# A nanobody against a phage head-tail adaptor

The target was a phage head-tail adaptor from a marine sediment metagenome.

Target sequence: MGISTRFLNRDVEVKRLTYSGTPKKGVFGVVATFKGYLRPLTEVQASANGFQFGQGFSLLADESADIKESDEITIEGKKYKVQGVANHDRGGLQHKRAILSLPEKQ

Starting nanobody, numbered sequentially rather than by an antibody scheme: QVQLVESGGGLVQAGGSLRLSCAASRSISSLEDVGWYRQAPGKQRELVADIRGDGSTIYADSVKGRFTIARDNAKNTAYLQMNSLKPEDTAVYYCNAARLGIGISELWGQGTQVTVSS

The predicted pose of the binder on its target:
Amino acid sequence: MGISTRFLNRDVEVKRLTYSGTPKKGVFGVVATFKGYLRPLTEVQASANGFQFGQGFSLLADESADIKESDEITIEGKKYKVQGVANHDRGGLQHKRAILSLPEKQ
Amino acid sequence: QVQLVESGGGLVQAGGSLRLSCAASRSISSLEDVGWYRQAPGKQRELVADIRGDGSTIYADSVKGRFTIARDNAKNTAYLQMNSLKPEDTAVYYCNAARLGIGISELWGQGTQVTVSS
């Protein structure tokens, strides 16, 4: 049983490199869409992750959301990199949390 | 190992108030978001309120103006003041602490029942 989607008000698109075929070939493309809640990290939280303030975000989503470390996320036309996803296989947490960063220039 | 312990739940008449407490057995730092979630029978768990180390808060629309979240880092405790309670607030209330540093970790309580009678 997941978390209520009424709170999760942003459309999230996930792209990922997947492998298929013989020989295996990587294809980078959309693998999921879901609702999420996007929130900037605080200055302390950003610093702890090695981000400048304003360059880090957290994302809350339902437990069924297909999101993994290294995915590319698009929310309202803006791209983010997934830096980590909480391990939530213990205790039926019913949501996922991820840390996202904006791409650095250069 | 480390758990959050909720207290302050119980039975109350509609219009009444309760104050929930969430105490951690270890330090809760400014890296943690502390939140209250609730789950009524047959419904999905929903966020009620969340407070960040910088003091910023969010509230579910259904509780705005009635519920107030606060934290006391010196006591490793967060509070949910619930005023003007309604029968639809009846649920098990869970405390959550999510550390958003290098890696993400979460702690959950076992929940406390809040029952609001008409």

All structures and binding effects described here were computed, and none was measured in an experiment.

## Binder position 52 and the polar contacts

The first step replaced R with P at position 52 of the binder, in CDR2, and N with M at position 96, in CDR3. Predicted affinity was lower. R52 had rested against the target's R39 and T42, despite sharing a positive charge with R39, and hydrogen-bonded to the backbone of P40. Proline kept only the R39 contact. M96 lost the asparagine's hydrogen bond to target R97, and the binder's Y37 lost its own bond to that arginine. Either replacement could have been responsible.

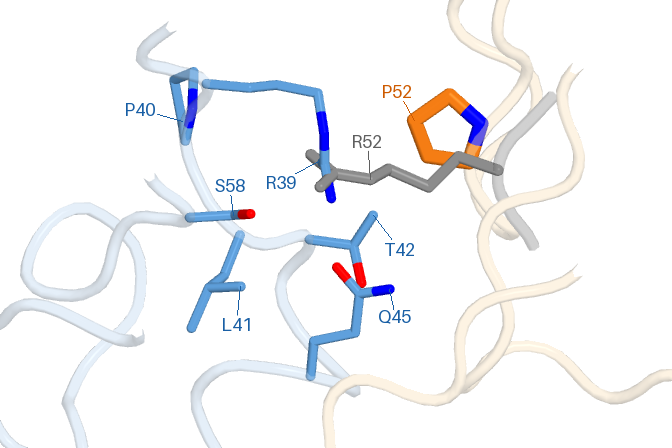
R to P at binder position 52 near target R39, P40 and T42, with the old side chain gray, the new one orange and target residues blue. Dashes in these pictures mark polar contacts in a single prediction; the description keeps to bonds found in a majority of the models.

Next came L to G at position 31, in CDR1, with R to I at position 52, and the modelled interface deteriorated. Glycine kept the backbone hydrogen bond to target Q45 but gave up the leucine's packing against helical residues V44, Q45 and A48. Isoleucine touched target I3, R39 and T42 but could not bond to P40. The nanobody also shifted position, which made the cause harder to place.

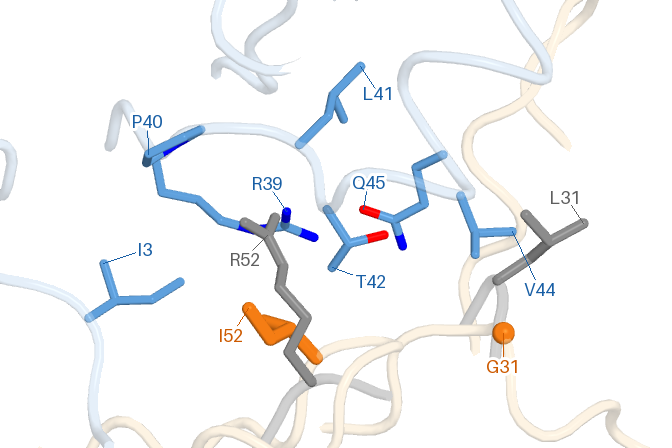
R to I at position 52 and L to G at position 31, with target I3, R39, T42, V44 and Q45.

With I to V at position 102 and E to M at position 106, both in CDR3, the design scored far below the template, still the starting sequence. No reliable binding mode emerged. I102 had only grazed target A48 and N49, whereas E106 had formed a salt bridge with R97 and a hydrogen bond with H95. Losing that charged partner seemed the likelier cause.

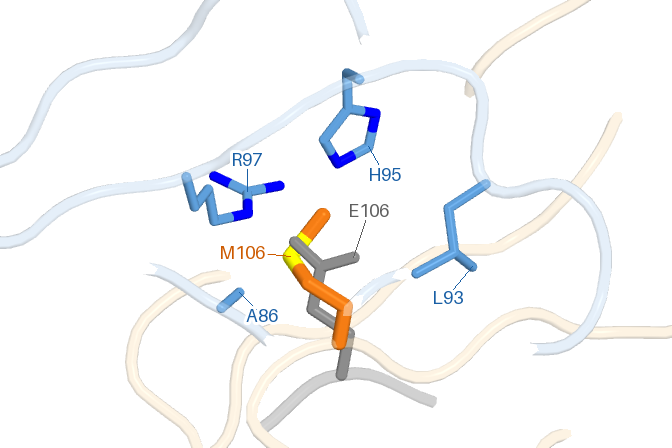
E to M at position 106, laid onto the earlier pose beside target H95 and R97.

The fourth step, R to E at position 52 with I to L at position 102, was predicted to bind far worse. An acid facing target R39 looks attractive, but the model could not settle on a complex. The binder's D33 and D50 already paired with R39, so more negative charge may have crowded the site while sacrificing the bond to P40. The leucine's share was unknown.

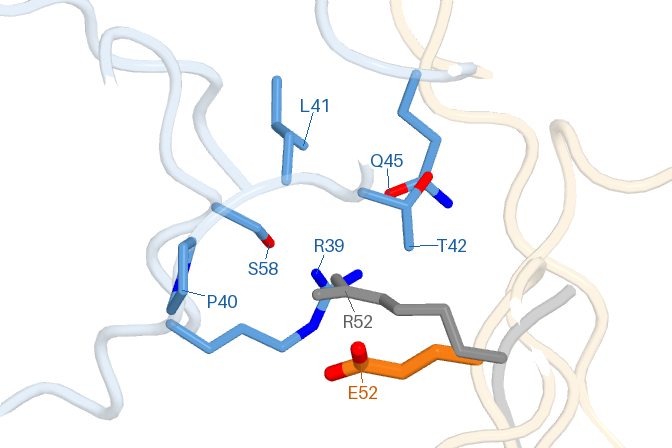
R to E at position 52, near target R39, P40 and T42.

## The hydrophobic contacts and the acids facing R39

Shortening L to A at position 31 and I to V at position 104 was computed to be unfavorable. Like glycine, A31 retained just its backbone bond to target Q45. I104 had lain across target V85, A86, R97, A98 and I99, mostly strand residues, and valine reached only A86 and I99. Both replacements removed packing, which plausibly explained the decline.

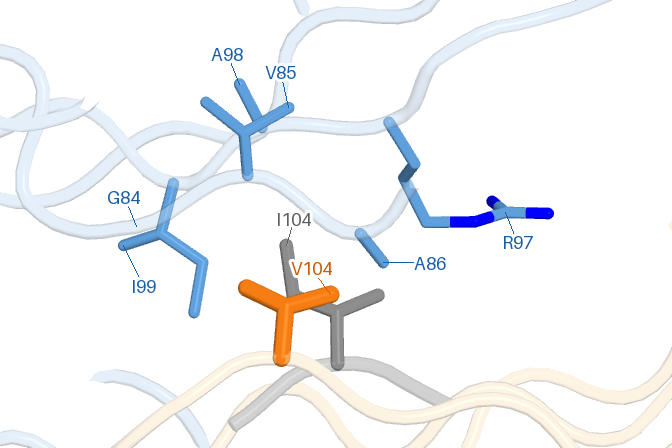
I to V at position 104, against target V85, A86, R97, A98 and I99.

R to D at position 52, combined with L to F at position 100 in CDR3, gave a lower predicted affinity. Phenylalanine preserved the leucine's contacts with target L41 and Q45 and its backbone bond to N49, and extended to S58 and I99. Aspartate touched R39 and T42 but gained no salt bridge and lost the P40 bond, while the binder's L31 slipped off target A48. These losses may have masked a useful ring.

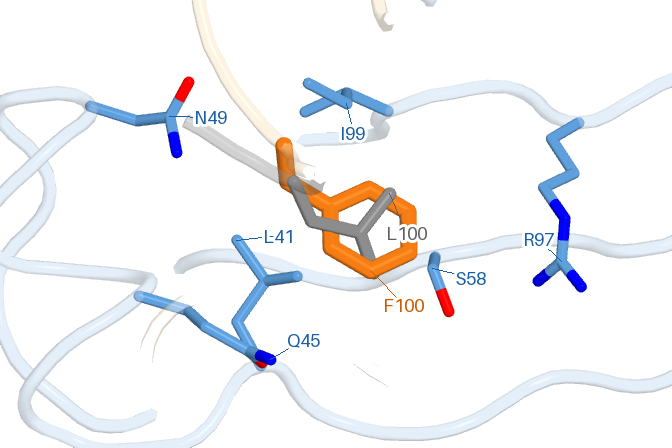
L to F at position 100, among target L41, Q45, N49, S58 and I99.

The seventh step paired D to F at position 33, in CDR1, with L to Y at position 100. The modelled interface deteriorated sharply, leaving no dependable pose to inspect. D33 had made a salt bridge with target R39 and a hydrogen bond with Q45, and phenylalanine could supply neither. That loss may have been enough, so the step said little about tyrosine.

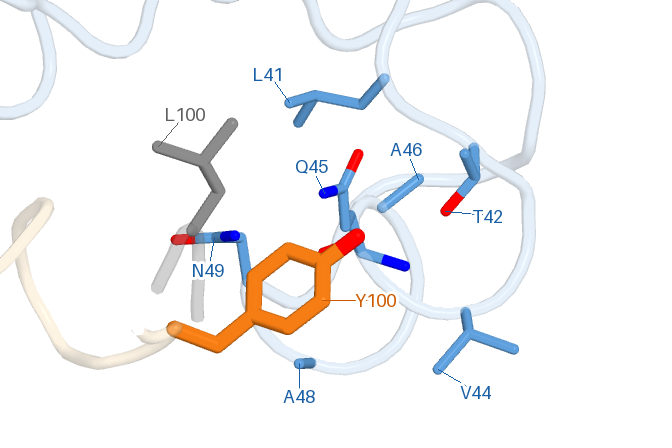
L to Y at position 100, superimposed on the earlier pose near target L41, Q45 and N49.

A variant carrying L to I at position 31 and D to L at position 50, in CDR2, scored far below the template. Its placement on the target was uncertain. Isoleucine was a modest change against the helix, although it branches closer to the backbone. L50, however, put a hydrocarbon where a salt bridge to target R39 had been, probably the more damaging exchange.

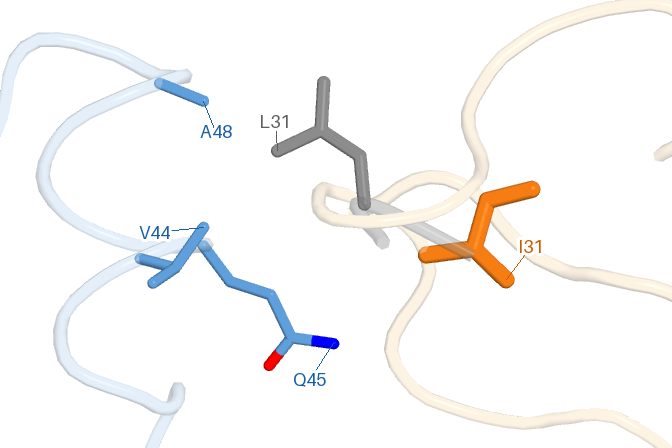
L to I at position 31, facing target V44, Q45 and A48.

For S to L at position 30 with D to S at position 33, predicted affinity was much lower, and again no convincing complex formed. S30 had only brushed target V44 and Q45. Serine at 33 was small and polar, unlike the earlier phenylalanine, but equally unable to balance target R39. This suggested a need for the aspartate itself, though added bulk at 30 could also have interfered.

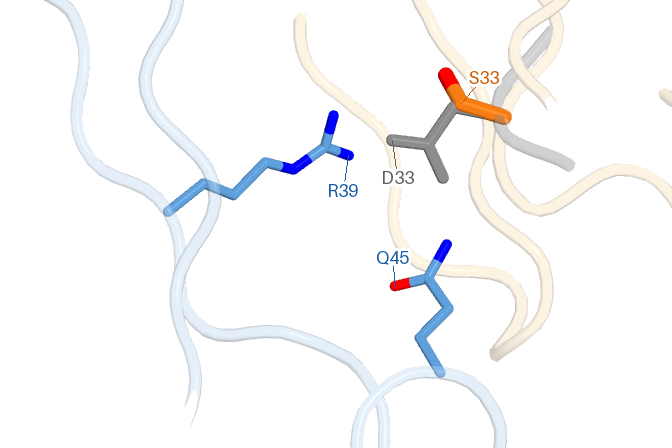
D to S at position 33, placed on the earlier pose with target R39 and Q45.

## CDR3 along the target's helix and strands

The tenth step replaced G with K at position 101 and G with M at position 103. The design was predicted to bind better and became the template. K101 packed against target A48, which glycine had scarcely touched, while M103 made no persistent contact. Between them, I102 gained a backbone hydrogen bond to target N49 and packing against Q83 and I99, although I104 left R97. Removing the flexible glycines may have favored a better-fitting loop, but neither replacement could be credited alone.

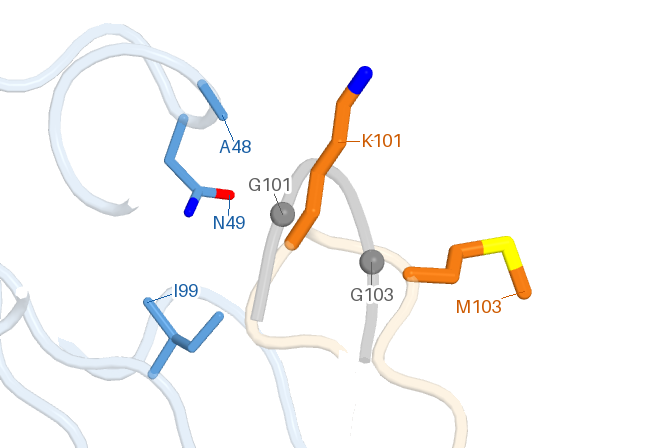
G to K at position 101 and G to M at position 103, near target A48, N49 and I99.

On this template, K to R at position 101 with I to F at position 104 was computed to be strongly unfavorable. Arginine lost the packing on target A48 and only skimmed N49 and I99. F104 touched A86 and R97 but abandoned V85, A98 and I99, and the binder's I102 also came away from I99. The loop appeared to sit less snugly on the strands.

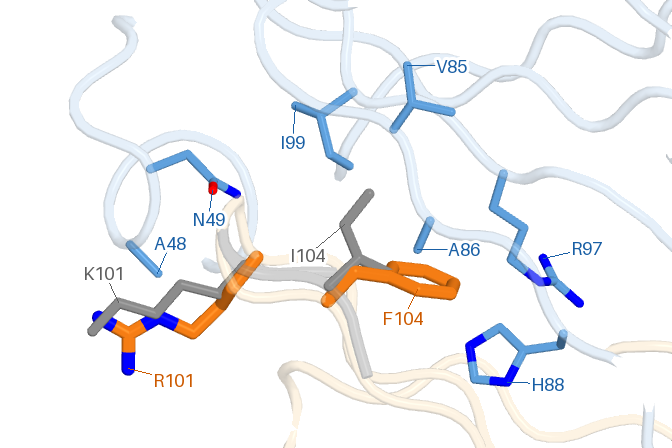
I to F at position 104 and K to R at position 101, with target A48, N49, A86, R97 and I99.

When D to T at position 50 accompanied I to S at position 104, the design fell far below the template in predicted affinity. The model found no trustworthy arrangement. Threonine could not replace the salt bridge to target R39, and serine offered little nonpolar surface to V85, A86, A98 and I99. Either loss might have sufficed.

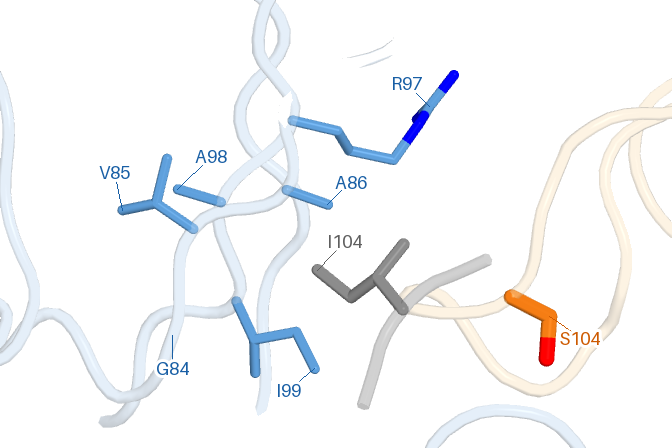
I to S at position 104, opposite target V85, A86, A98 and I99.

The thirteenth step introduced Y to D at position 59, in CDR2, and L to W at position 100. The modelled interface improved, and both replacements were carried forward. Tryptophan kept the contacts with target L41, Q45 and N49 and spread onto S58, R97 and I99, going further than phenylalanine had. The binder's I104 regained target R97, while E106 lost its packing there but kept the salt bridge. D59 only grazed target F7, where tyrosine had made no lasting contact. The larger ring was the more obvious explanation, though it was not tested alone.

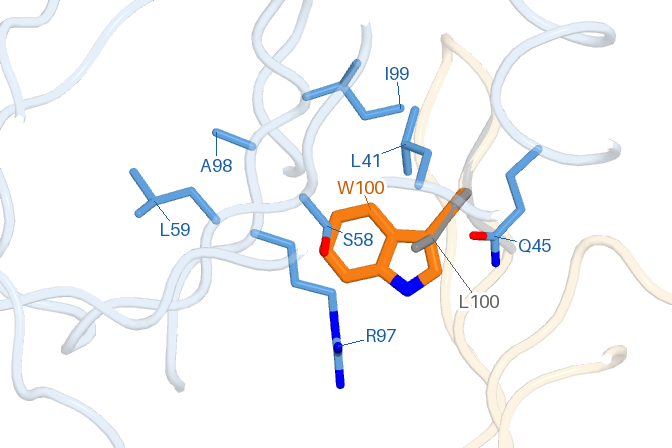
L to W at position 100, surrounded by target L41, Q45, S58, R97 and I99.

## The CDR contacts around W100

D to E at position 33 with I to L at position 104 was predicted to bind far worse than the updated template. Both replacements were conservative, yet no credible pose remained. Glutamate retained the charge but may have been too long to engage target R39 and Q45 together. Leucine retained the volume but may have fitted the strands poorly. Shape seemed to matter at one or both sites.

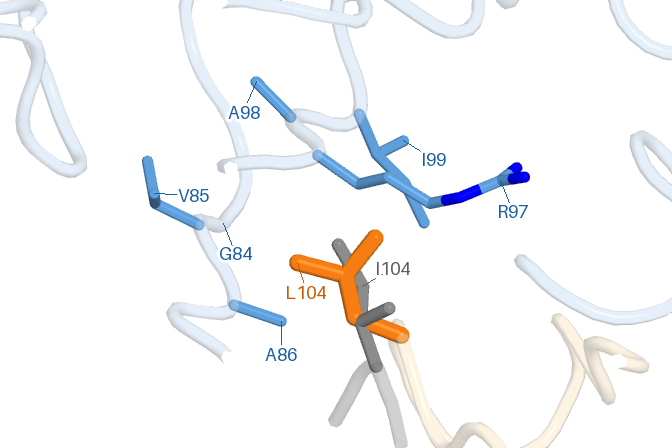
I to L at position 104, beside target V85, A86, R97, A98 and I99.

D to F at position 33 returned, now with I to F at position 102, and the result was computed to be highly unfavorable. The complex was too uncertain for its contacts to be read. By now I102 packed against target Q83, G84 and I99, where a ring might not fit. Because D33's bonds to R39 and Q45 were removed too, that idea remained untested.

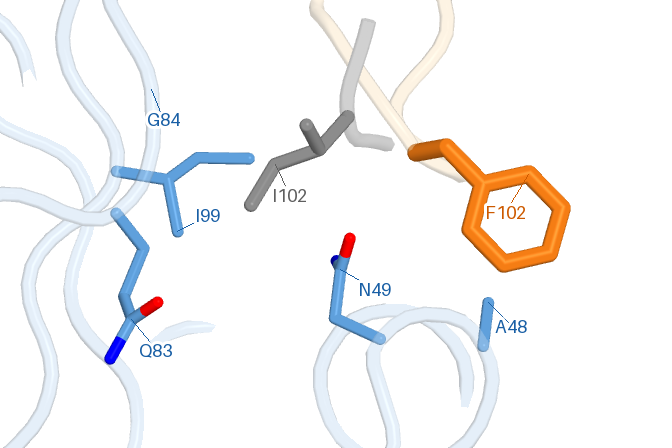
I to F at position 102, overlaid on the earlier pose near target N49, Q83, G84 and I99.

Predicted affinity was far lower for R to E at position 52 with W to S at position 100, which yielded no well-defined complex. In this template R52 also hydrogen-bonded to target S58, so glutamate put that bond at risk along with the one to P40. Serine, meanwhile, could not cover the broad surface that tryptophan had occupied between target L41 and I99.

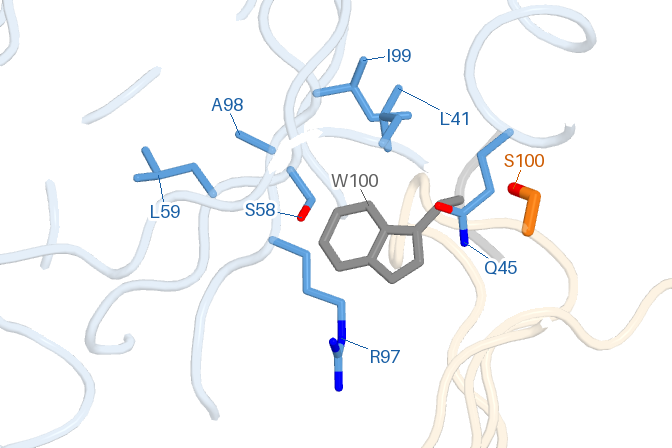
W to S at position 100, set on the earlier pose with target L41, Q45, S58, R97 and I99.

With L to Y at position 31 and D to S at position 59, the design scored far below the template, and the model could not place it with confidence. Tyrosine may have been too bulky for the leucine's site against target V44, Q45 and A48. D59's faint contact with target F7 explained little, although an indirect role could not be excluded.

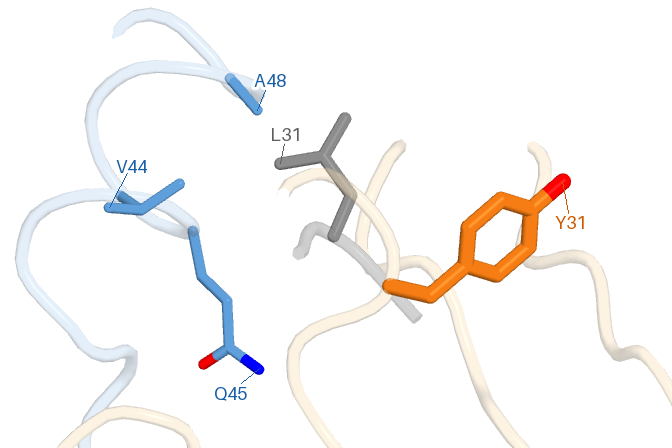
L to Y at position 31, against target V44, Q45 and A48.

## The whole interface

The best design came from the thirteenth step and carried Y to D at position 59, L to W at position 100, G to K at position 101 and G to M at position 103. It was predicted to bind better than the starting nanobody, with moderate confidence in the modelled interface.

Final sequence: QVQLVESGGGLVQAGGSLRLSCAASRSISSLEDVGWYRQAPGKQRELVADIRGDGSTIDADSVKGRFTIARDNAKNTAYLQMNSLKPEDTAVYYCNAARWKIMISELWGQGTQVTVSS

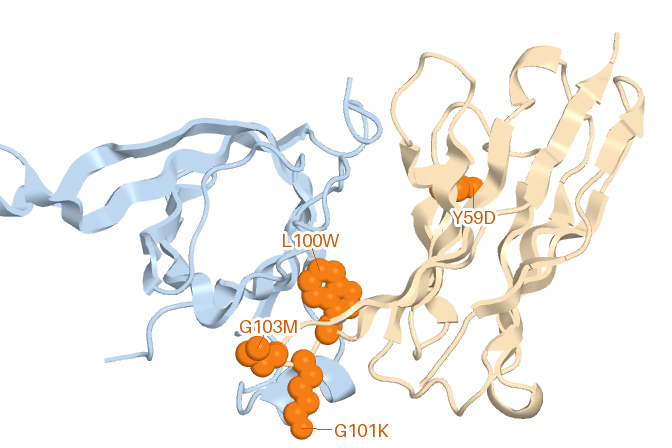
The final complex, with the target pale blue, the binder pale orange and the side chains that differ from the start as orange spheres.

The predictions favored a binder that met the target's arginines with acids: D33 and D50 for R39, and E106 for R97, which also took hydrogen bonds from the binder's Y37 and N96. They favored keeping R52 despite the neighboring positive charge, apparently for its reach to target P40 and S58.

The preferred packing came from leucine at 31 against the helix, tryptophan at 100 between helix and strands, and isoleucines at 102 and 104 on the strands, with K101 and M103 in place of glycines. Binder L47 and I58 covered target F7, but were never varied.

Since every step changed a pair of residues, these preferences remained inferences. The predictions argued against removing the acids, lengthening D33, putting proline, isoleucine or an acid at 52, or shrinking W100. They also discouraged resizing or reshaping L31 and I104, where even close chemical relatives appeared only in designs with lower predicted affinity.